An exposed, extended stretch of protein poses a double problem for a binder: its backbone needs hydrogen-bond partners, while its nonpolar side chains need shelter from water. The site considered here, on a molecular chaperone from Escherichia, is such a stretch, flanked by loops. Every structure and every gain or loss of binding below comes from calculation, not experiment.

The target sequence: MSLRHMILIALTCLCTGQAHAESGGQTPYPEKSRVIIRESEAEATTGNLTVTNPGYRPWLMQAWLEDENGVREGLVYPELSRLEANFSRRLLIVPSLSRWHEGREGLNWLVIRLIPSTAPDNNNKLTIPVVLRLKVFLRSRTAGAEQEKPVLSCDLRQGGMLMLHNRGRHYVTLTDMSDSRGRVVEGMPLMLAPGTQQSVGNGMTTGPYKYAYVDDRGIIESGRVMCR

The starting minibinder, 82 residues long: MFKIEVEDLGNNRLKFTITLDVDDDDDDDDDELAAEIIEAIQEEMRRKLGFEGVEIDKEELKKIIAELKKKGKGTLTFTLEF

Computed backbone of the complex, before any changes:
Amino acid sequence: MSLRHMILIALTCLCTGQAHAESGGQTPYPEKSRVIIRESEAEATTGNLTVTNPGYRPWLMQAWLEDENGVREGLVYPELSRLEANFSRRLLIVPSLSRWHEGREGLNWLVIRLIPSTAPDNNNKLTIPVVLRLKVFLRSRTAGAEQEKPVLSCDLRQGGMLMLHNRGRHYVTLTDMSDSRGRVVEGMPLMLAPGTQQSVGNGMTTGPYKYAYVDDRGIIESGRVMCR
Amino acid sequence: MFKIEVEDLGNNRLKFTITLDVDDDDDDDDDELAAEIIEAIQEEMRRKLGFEGVEIDKEELKKIIAELKKKGKGTLTFTLEF
Repeated sequence: MSLRHMILIALTCLCTGQAHAESGGQTPYPEKSRVIIRESEAEATTGNLTVTNPGYRPWLMQAWLEDENGVREGLVYPELSRLEANFSRRLLIVPSLSRWHEGREGLNWLVIRLIPSTAPDNNNKLTIPVVLRLKVFLRSRTAGAEQEKPVLSCDLRQGGMLMLHNRGRHYVTLTDMSDSRGRVVEGMPLMLAPGTQQSVGNGMTTGPYKYAYVDDRGIIESGRVMCR
Repeated sequence: MFKIEVEDLGNNRLKFTITLDVDDDDDDDDDELAAEIIEAIQEEMRRKLGFEGVEIDKEELKKIIAELKKKGKGTLTFTLEF
């Protein structure tokens, strides 16, 4: 028997050792980290989101919409369901009409509460109740259907803080911001509503800054702004 | 203390592997430990997925940690997937 045969046997064992079933620690997950609802002339304006249970433990799923104050509004169907092993469920999302804005993006929060069954499990793979809060962006025809690049302005204020202003029609979610030397700007993450402004950082200076933001697909993208 | 490792599973999922050291006279504050684990998970969800508002019940996690400590000593490793 040659060394090559022993190596092939070992590689086969390694492959089988890496391809084991994983179940007890898996939590149901949404297909997207945010929902974009675009106004439609042809149909009732609704959104949807698929939640998938990749494991073989059943879960209870509750889902509803809230405003920015945590007050329930709008409709989600189904509001309460079981999410069986290896199954997916589509949530239908119907925001309140009051969250639609002319010329700018509106916002609601989709709340998904996930409660695992109490079945015994592997000590090393845990399941735990979790609540997910997903942004639901509402785009009327005048708010722009496609994602805009952030349109930000930045001014240095007295006291060394940066004033960031969202000049665009869409919400901007910033995950990181730094100066040209890589110094981190405090106050991230930050969501700026259309047409609003907020102060960030401490001891900041004028000059070019880099930022990171979340796009419609949940992908982190980069941008630059001159702070004057 | 604890160690946390993060694996991107694709499809808006992350796998967290948490490692604790546990001994017979462990008097670490499980409340503080649970809070730090939750904050670490939330930070990674925000940073890697842009996922804001992940809420984990600290008391539930604390109970789970306590039960795991009853079953074993030394290095304790467990996973959470989101």

At the outset, binder strands 3 and 4 pair with the target's backbone at Val131 and at Asn124 and Leu126, respectively, while helix 2 covers the target's Leu126 and Ile128. Changed residues always belong to the binder, and the partners they touch belong to the target.

The first mutant is R46K + E60L + F78A. Arg46 in helix 1 rests on Pro189, Glu60 in helix 2 on Ile128, and Phe78 in strand 4 on Leu126. It underperforms the start in silico. The binder shifts, yet each position keeps its partner and Leu60 adds Pro129. Alanine may cover Leu126 too thinly, though no change is isolated.

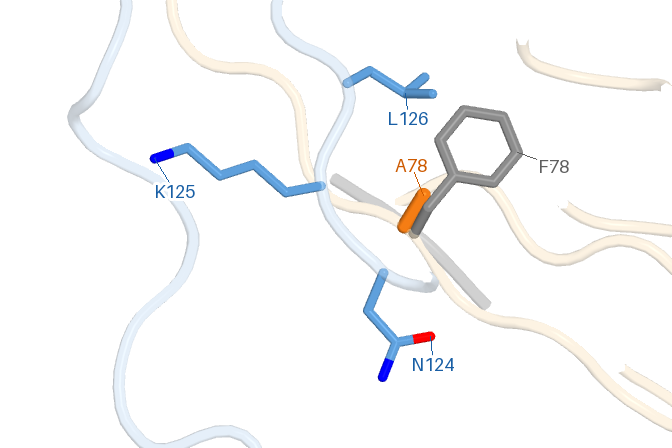
F78A near the target's Asn124, Lys125 and Leu126, with the old side chain gray, the new one orange and target residues blue. Here and below, any dashes link polar atoms that lie close in one sampled model; the discussion ignores those that don't recur across predictions.

N12S + F51N + L80I + F82Y alters Asn12, hydrogen-bonded to the Glu31 backbone; Phe51, a loop residue lying against Pro30, Ser33 and Leu134; Leu80, on Leu126; and Phe82, on Val130. The mutant is predicted to bind far more weakly, and no reliable complex emerges. Replacing the nonpolar ring at 51 with an amide is one plausible cause.

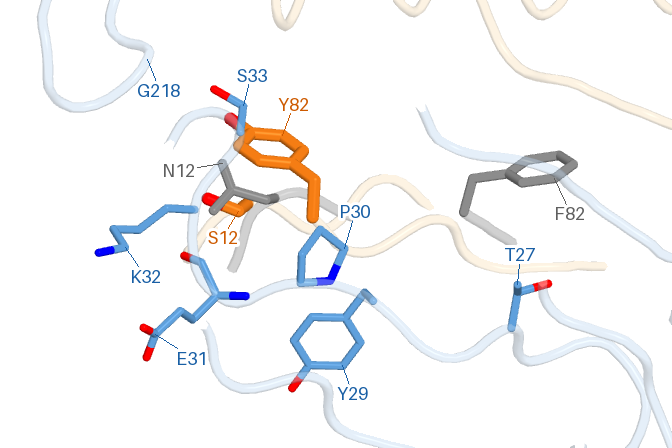
F82Y and N12S beside the target's Thr27 and Tyr29 to Ser33.

In D57F + L68M + F78M + T79D, Asp57 starts out grazing Ile128 and Pro129, Leu68 has no lasting partner, Phe78 covers Leu126, and Thr79 pairs with the backbone of Asn124 and Leu126. This is a poorer predicted binder. In a shifted pose, Phe57 meets Pro129 and Val131 and Met78 meets Ile128, but Asp79 loses the pairing and Glu60 leaves Ile128. Aspartate favors strands less than threonine does, which may contribute.

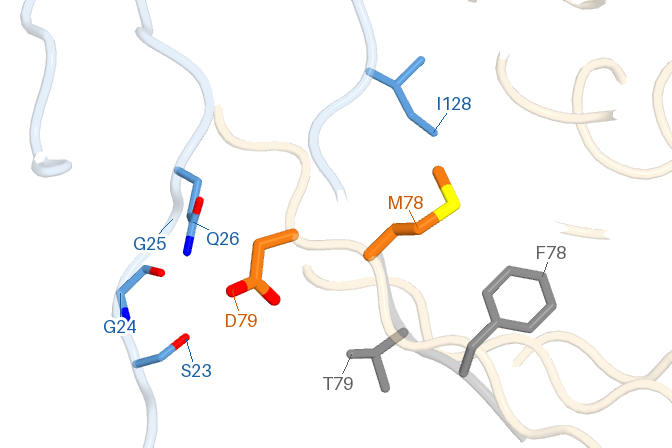
T79D and F78M with the target's Ser23 to Gln26 and Ile128.

R13K + F51S + I64Y replaces Arg13 of strand 2, which leans on Tyr29, along with Phe51 on its patch around Leu134 and Ile64 of helix 2, which covers Leu126 and Ile128. It underperforms badly in silico, without a trustworthy pose. Position 51 has again become small and polar, but the other changes cannot be excluded.

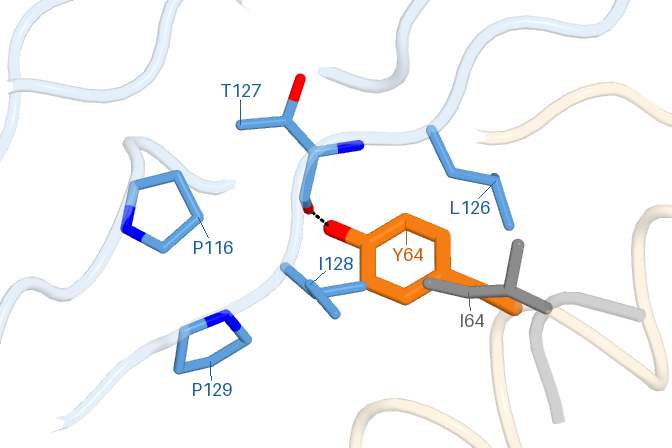
I64Y near the target's Pro116 and Leu126 to Pro129.

Next comes R13M + E52W + V54W + E55T. Besides Arg13 on Tyr29, it affects Val54 on Leu132, Glu52 with its salt bridge to Lys135, and Glu55, which bridges to Arg133 and pairs with Val131. Predicted binding is far weaker and the binder cannot be placed with confidence. Lost charge pairing and crowding by tryptophan are both possible explanations.

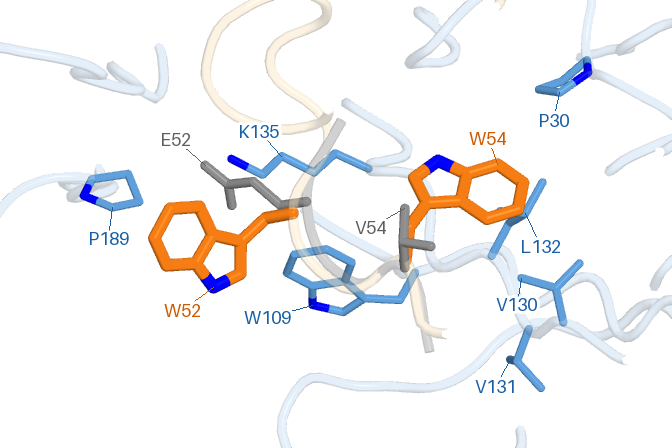
E52W and V54W near the target's Val130 to Leu132 and Lys135.

R13K + L33E + E60S + E81K involves Arg13 on Tyr29, Leu33 with no steady partner, Glu60 on Ile128, and Glu81, which lies along Gly25 to Thr27. The mutant performs about equally in silico. As the binder shifts, Lys13 leaves Tyr29, Lys81 takes it up and Ser60 moves to Pro129. Gains and losses may simply cancel.

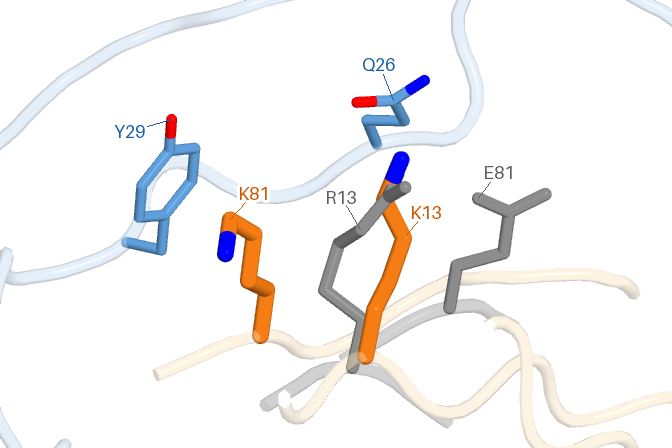
E81K and R13K with the target's Gln26 and Tyr29.

L61K changes a helix 2 leucine that only brushes Ile128. It is predicted to bind more weakly. Lys61 finds no steady partner and the binder docks differently. So slight a contact hardly explains the loss; the leucine may help seat the helix within the binder.

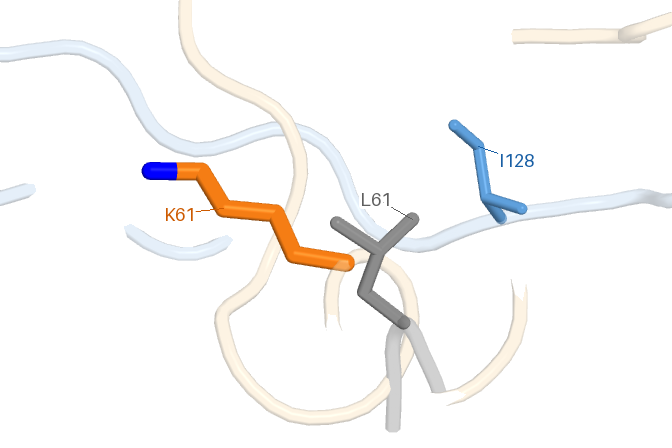
L61K near the target's Ile128.

F51Y + V54Y + I64V + L80R changes nonpolar residues across the interface: Phe51 on Leu134, Val54 on Leu132, and Ile64 and Leu80 on Leu126. The result is a far poorer predicted binder with no dependable pose. Hydroxyl groups and a charge are costly to bury, which may be the reason.

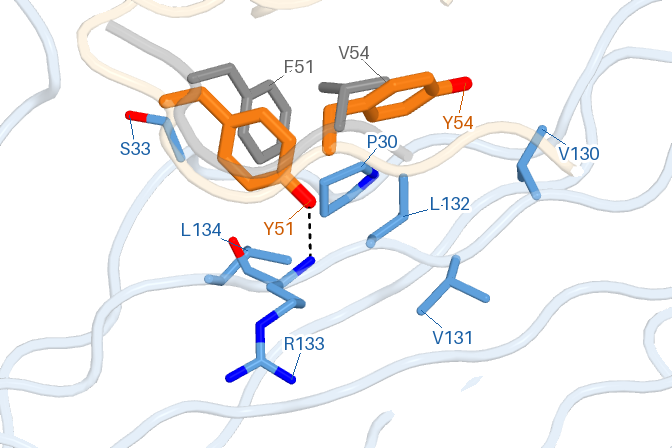
F51Y and V54Y beside the target's Pro30, Ser33 and Val130 to Leu134.

V54L lengthens the strand 3 side chain that sits on Leu132. It outperforms the start by a wide margin in silico and becomes the best design so far. The binder shifts: Leu54 now meets Val130, Phe51 adds Arg133, and Thr79 bonds to the Gly24 backbone. Leucine probably fits this nonpolar surface better than valine, without the bulk of the aromatic rings tried earlier.

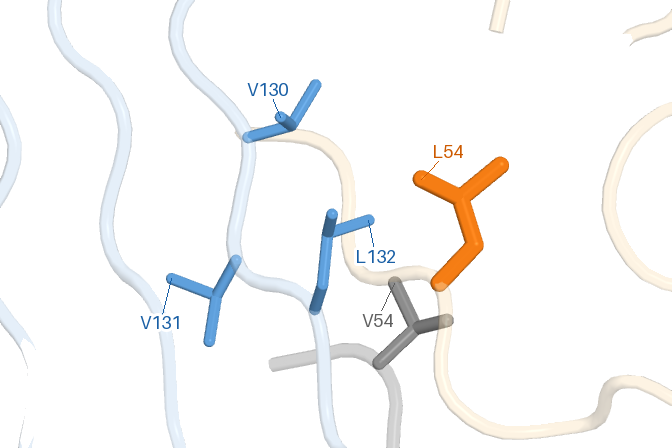
V54L against the target's Val130, Val131 and Leu132.

On this new background, E5D + E44I + G53A + E55A alters Glu5 and Glu44, which graze Met6 and His5; Gly53, paired with the Arg133 backbone; and Glu55, which engages Val131 and Arg133. Predicted binding is much weaker, and no credible complex forms. The pairing may depend on glycine's backbone freedom, on the glutamate at 55, or on both.

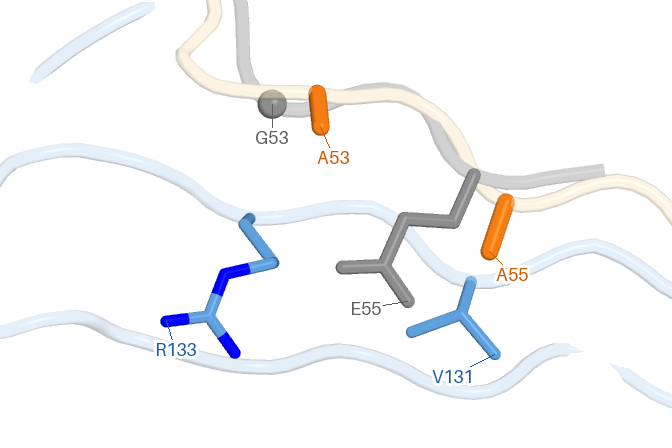
E55A and G53A opposite the target's Val131 and Arg133.

E81R reverses the charge of a strand 4 residue that touches Gln26 and bonds through its backbone to Thr27. It underperforms the best design so far in silico. Arg81 lies against Tyr29 and hydrogen-bonds to it, but in a different pose, where that contact apparently does not repay what is given up.

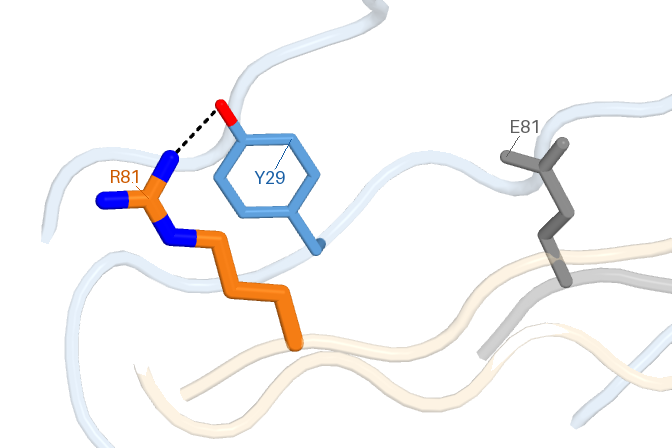
E81R with the target's Tyr29.

In E52D + E60A + I64Y, the outgoing residues are Glu52, bridged to Lys135; Glu60, on Ile128 and Pro129; and Ile64, on Leu126 and Ile128. The mutant is predicted to bind more tightly and becomes the best design so far. Asp52 scarcely reaches Lys135, Ala60 keeps Ile128 and Tyr64 covers Leu126, while a shift lets Asp57 pair with the Pro129 backbone. Alanine may make room for the ring one turn away, though the credit is shared. Tyr64 is evidently tolerable here, despite its earlier showing alongside F51S.

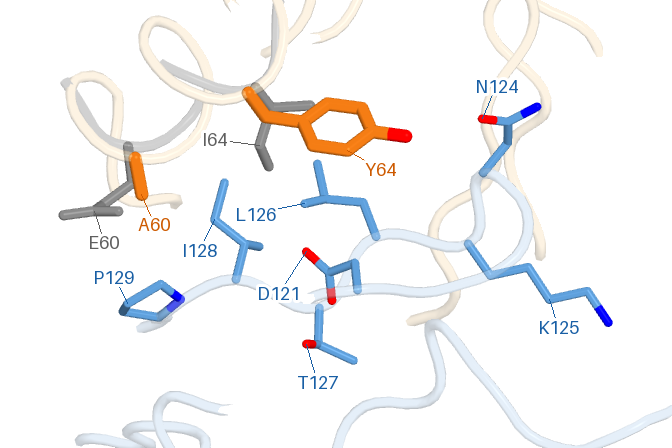
I64Y and E60A along the target's Asn124 to Pro129.

E67N + K71R + E81R + F82V changes Glu67 and Lys71 of helix 2, neither with a steady partner, plus Glu81 along Gly25 to Thr27 and Phe82 on Thr27, Ile128 and Val130. It is a better predicted binder and is carried forward. Asn67 meets Asn123, Arg71 hydrogen-bonds to Asn124 and the Asn123 backbone, Arg81 engages Tyr29, and Val82 settles on Ser33 and Leu132. Tyr64 also reaches Pro120 and Asn123, while Leu54 slips from Val130. Since E81R alone was unfavorable on an earlier background, the gain may come from gripping the polar loop, or from the combination.

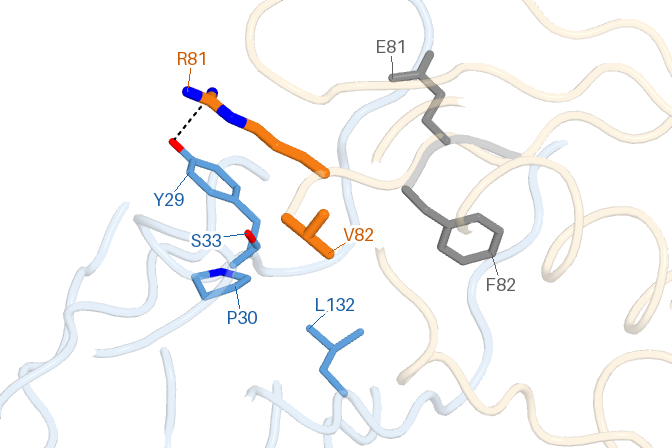
E81R and F82V with the target's Tyr29, Pro30, Ser33 and Leu132.

K48M + G53A + R71W + T75V replaces Lys48 and Thr75, which brush Ile220 and Asn124, along with Gly53, paired with Arg133, and Arg71, bonded to the asparagine loop. In silico it underperforms severely and yields no reliable pose. Tryptophan is unlikely to reproduce arginine's hydrogen bonds, and G53A is again a suspect.

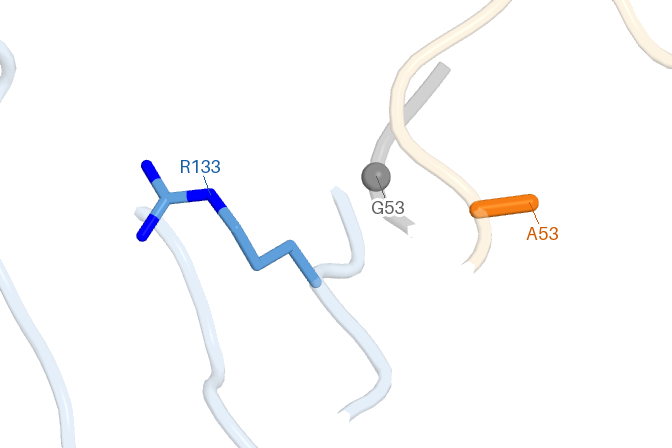
G53A next to the target's Arg133.

R13I removes an arginine that by now only skims Glu22. Predicted binding is essentially unchanged, and the change is not kept. Ile13 has no steady partner, suggesting that this position is peripheral.

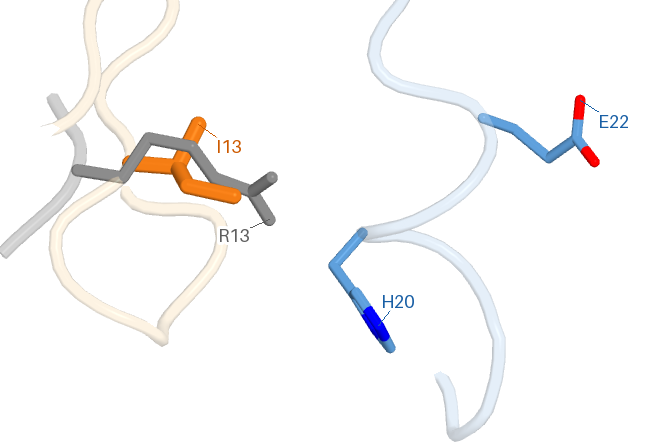
R13I near the target's His20 and Glu22.

F78L trims the ring that covers Leu126 and Ile128. The mutant is an equivalent predicted binder, so phenylalanine stays. Leu78 retains Leu126, implying that an aromatic ring is not essential there.

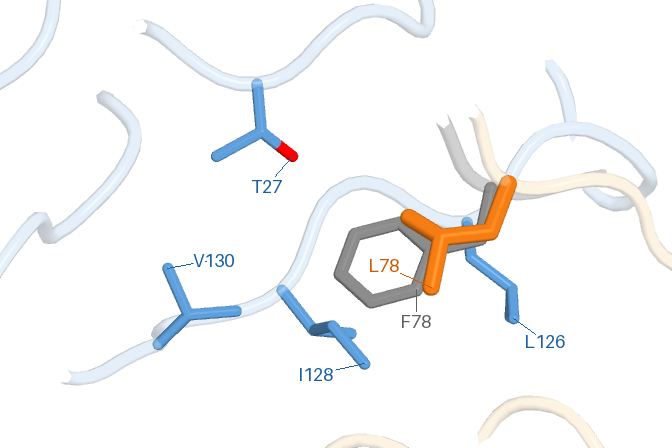
F78L among the target's Thr27, Leu126, Ile128 and Val130.

R13L + F51Y + Y64L + T77A alters the peripheral Arg13; Phe51, on Ser33 and Leu132 to Leu134; Tyr64, which spans Pro120, Asn123, Leu126 and Ile128 and bonds to the backbone of Lys125 and Thr127; and Thr77, now the residue paired with Asn124 and Leu126. It is predicted to bind far more weakly. In the shifted complex, Tyr51 holds only Arg133, Leu64 holds only Leu126, and Ala77 loses the pairing. Several anchors probably weaken together.

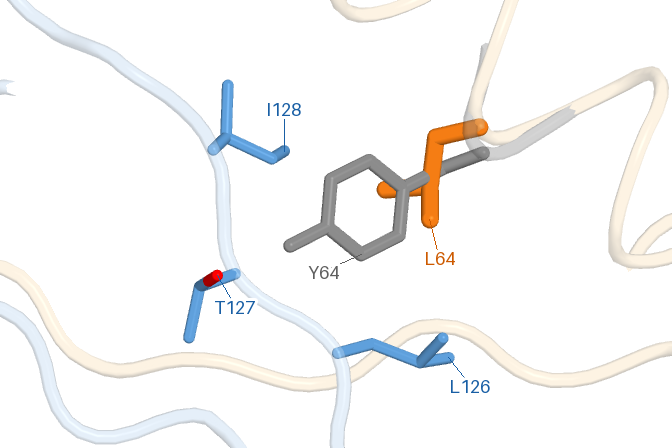
Y64L beside the target's Leu126, Thr127 and Ile128.

K48L + L54R + E55A changes Lys48, grazing Ile220; Leu54, lightly touching Val130 to Leu132; and Glu55, paired with Val131. It is a much poorer predicted binder whose position is uncertain. Arginine likely suits this nonpolar stretch badly, and alanine at 55 may loosen the strand.

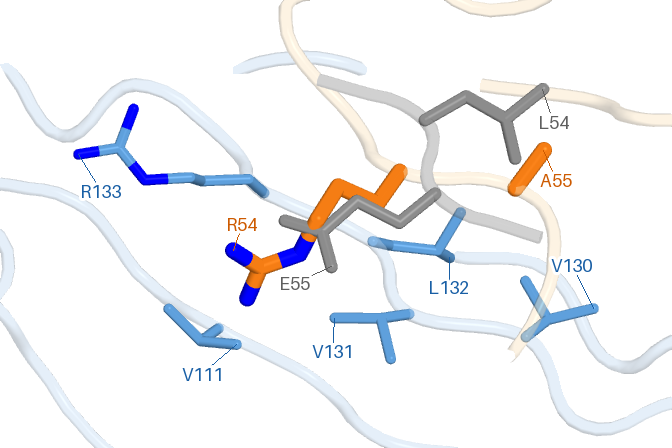
E55A and L54R facing the target's Val130 to Arg133.

The best design overall carries E52D + V54L + E60A + I64Y + E67N + K71R + E81R + F82V. It far outperforms the start in silico, with a confidently modelled interface.

Its sequence: MFKIEVEDLGNNRLKFTITLDVDDDDDDDDDELAAEIIEAIQEEMRRKLGFDGLEIDKEALKKYIANLKKRGKGTLTFTLRV

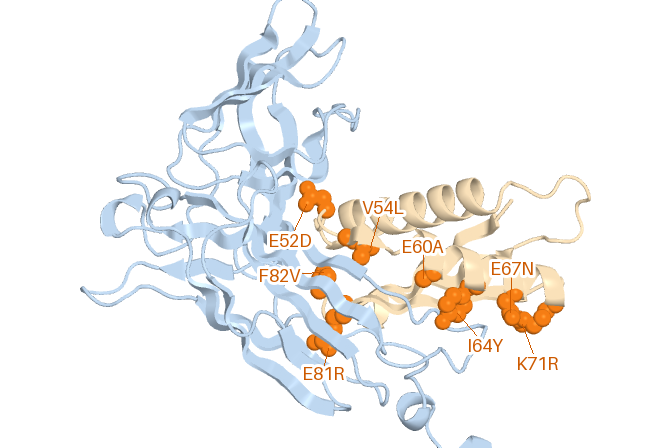
The final complex, with the target pale blue, the binder pale orange and side chains that differ from the start as orange spheres.

The predictions favor a binder that follows the target's backbone from Asn124 to Arg133, pairing through its own Gly53, Glu55, Asp57 and Thr77. They favor nonpolar cover along that stretch: Phe51 over the target's Leu132 and Leu134, leucine at 54 and 61, and phenylalanine or leucine at 78 over Leu126. On helix 2, the favored combination is a small residue at 60, tyrosine at 64, and polar side chains at 67 and 71 facing the target's Asn123 and Asn124. Arg81 helps, if at all, only in context, and position 13 appears permissive.

The predictions disfavor lysine at 61, aromatic or charged residues at 54, and replacement of Phe51, Gly53, Glu55 or the pairing threonines of strand 4. Only the first of these warnings rests on an isolated change; the rest are inferred from mutants that carry several.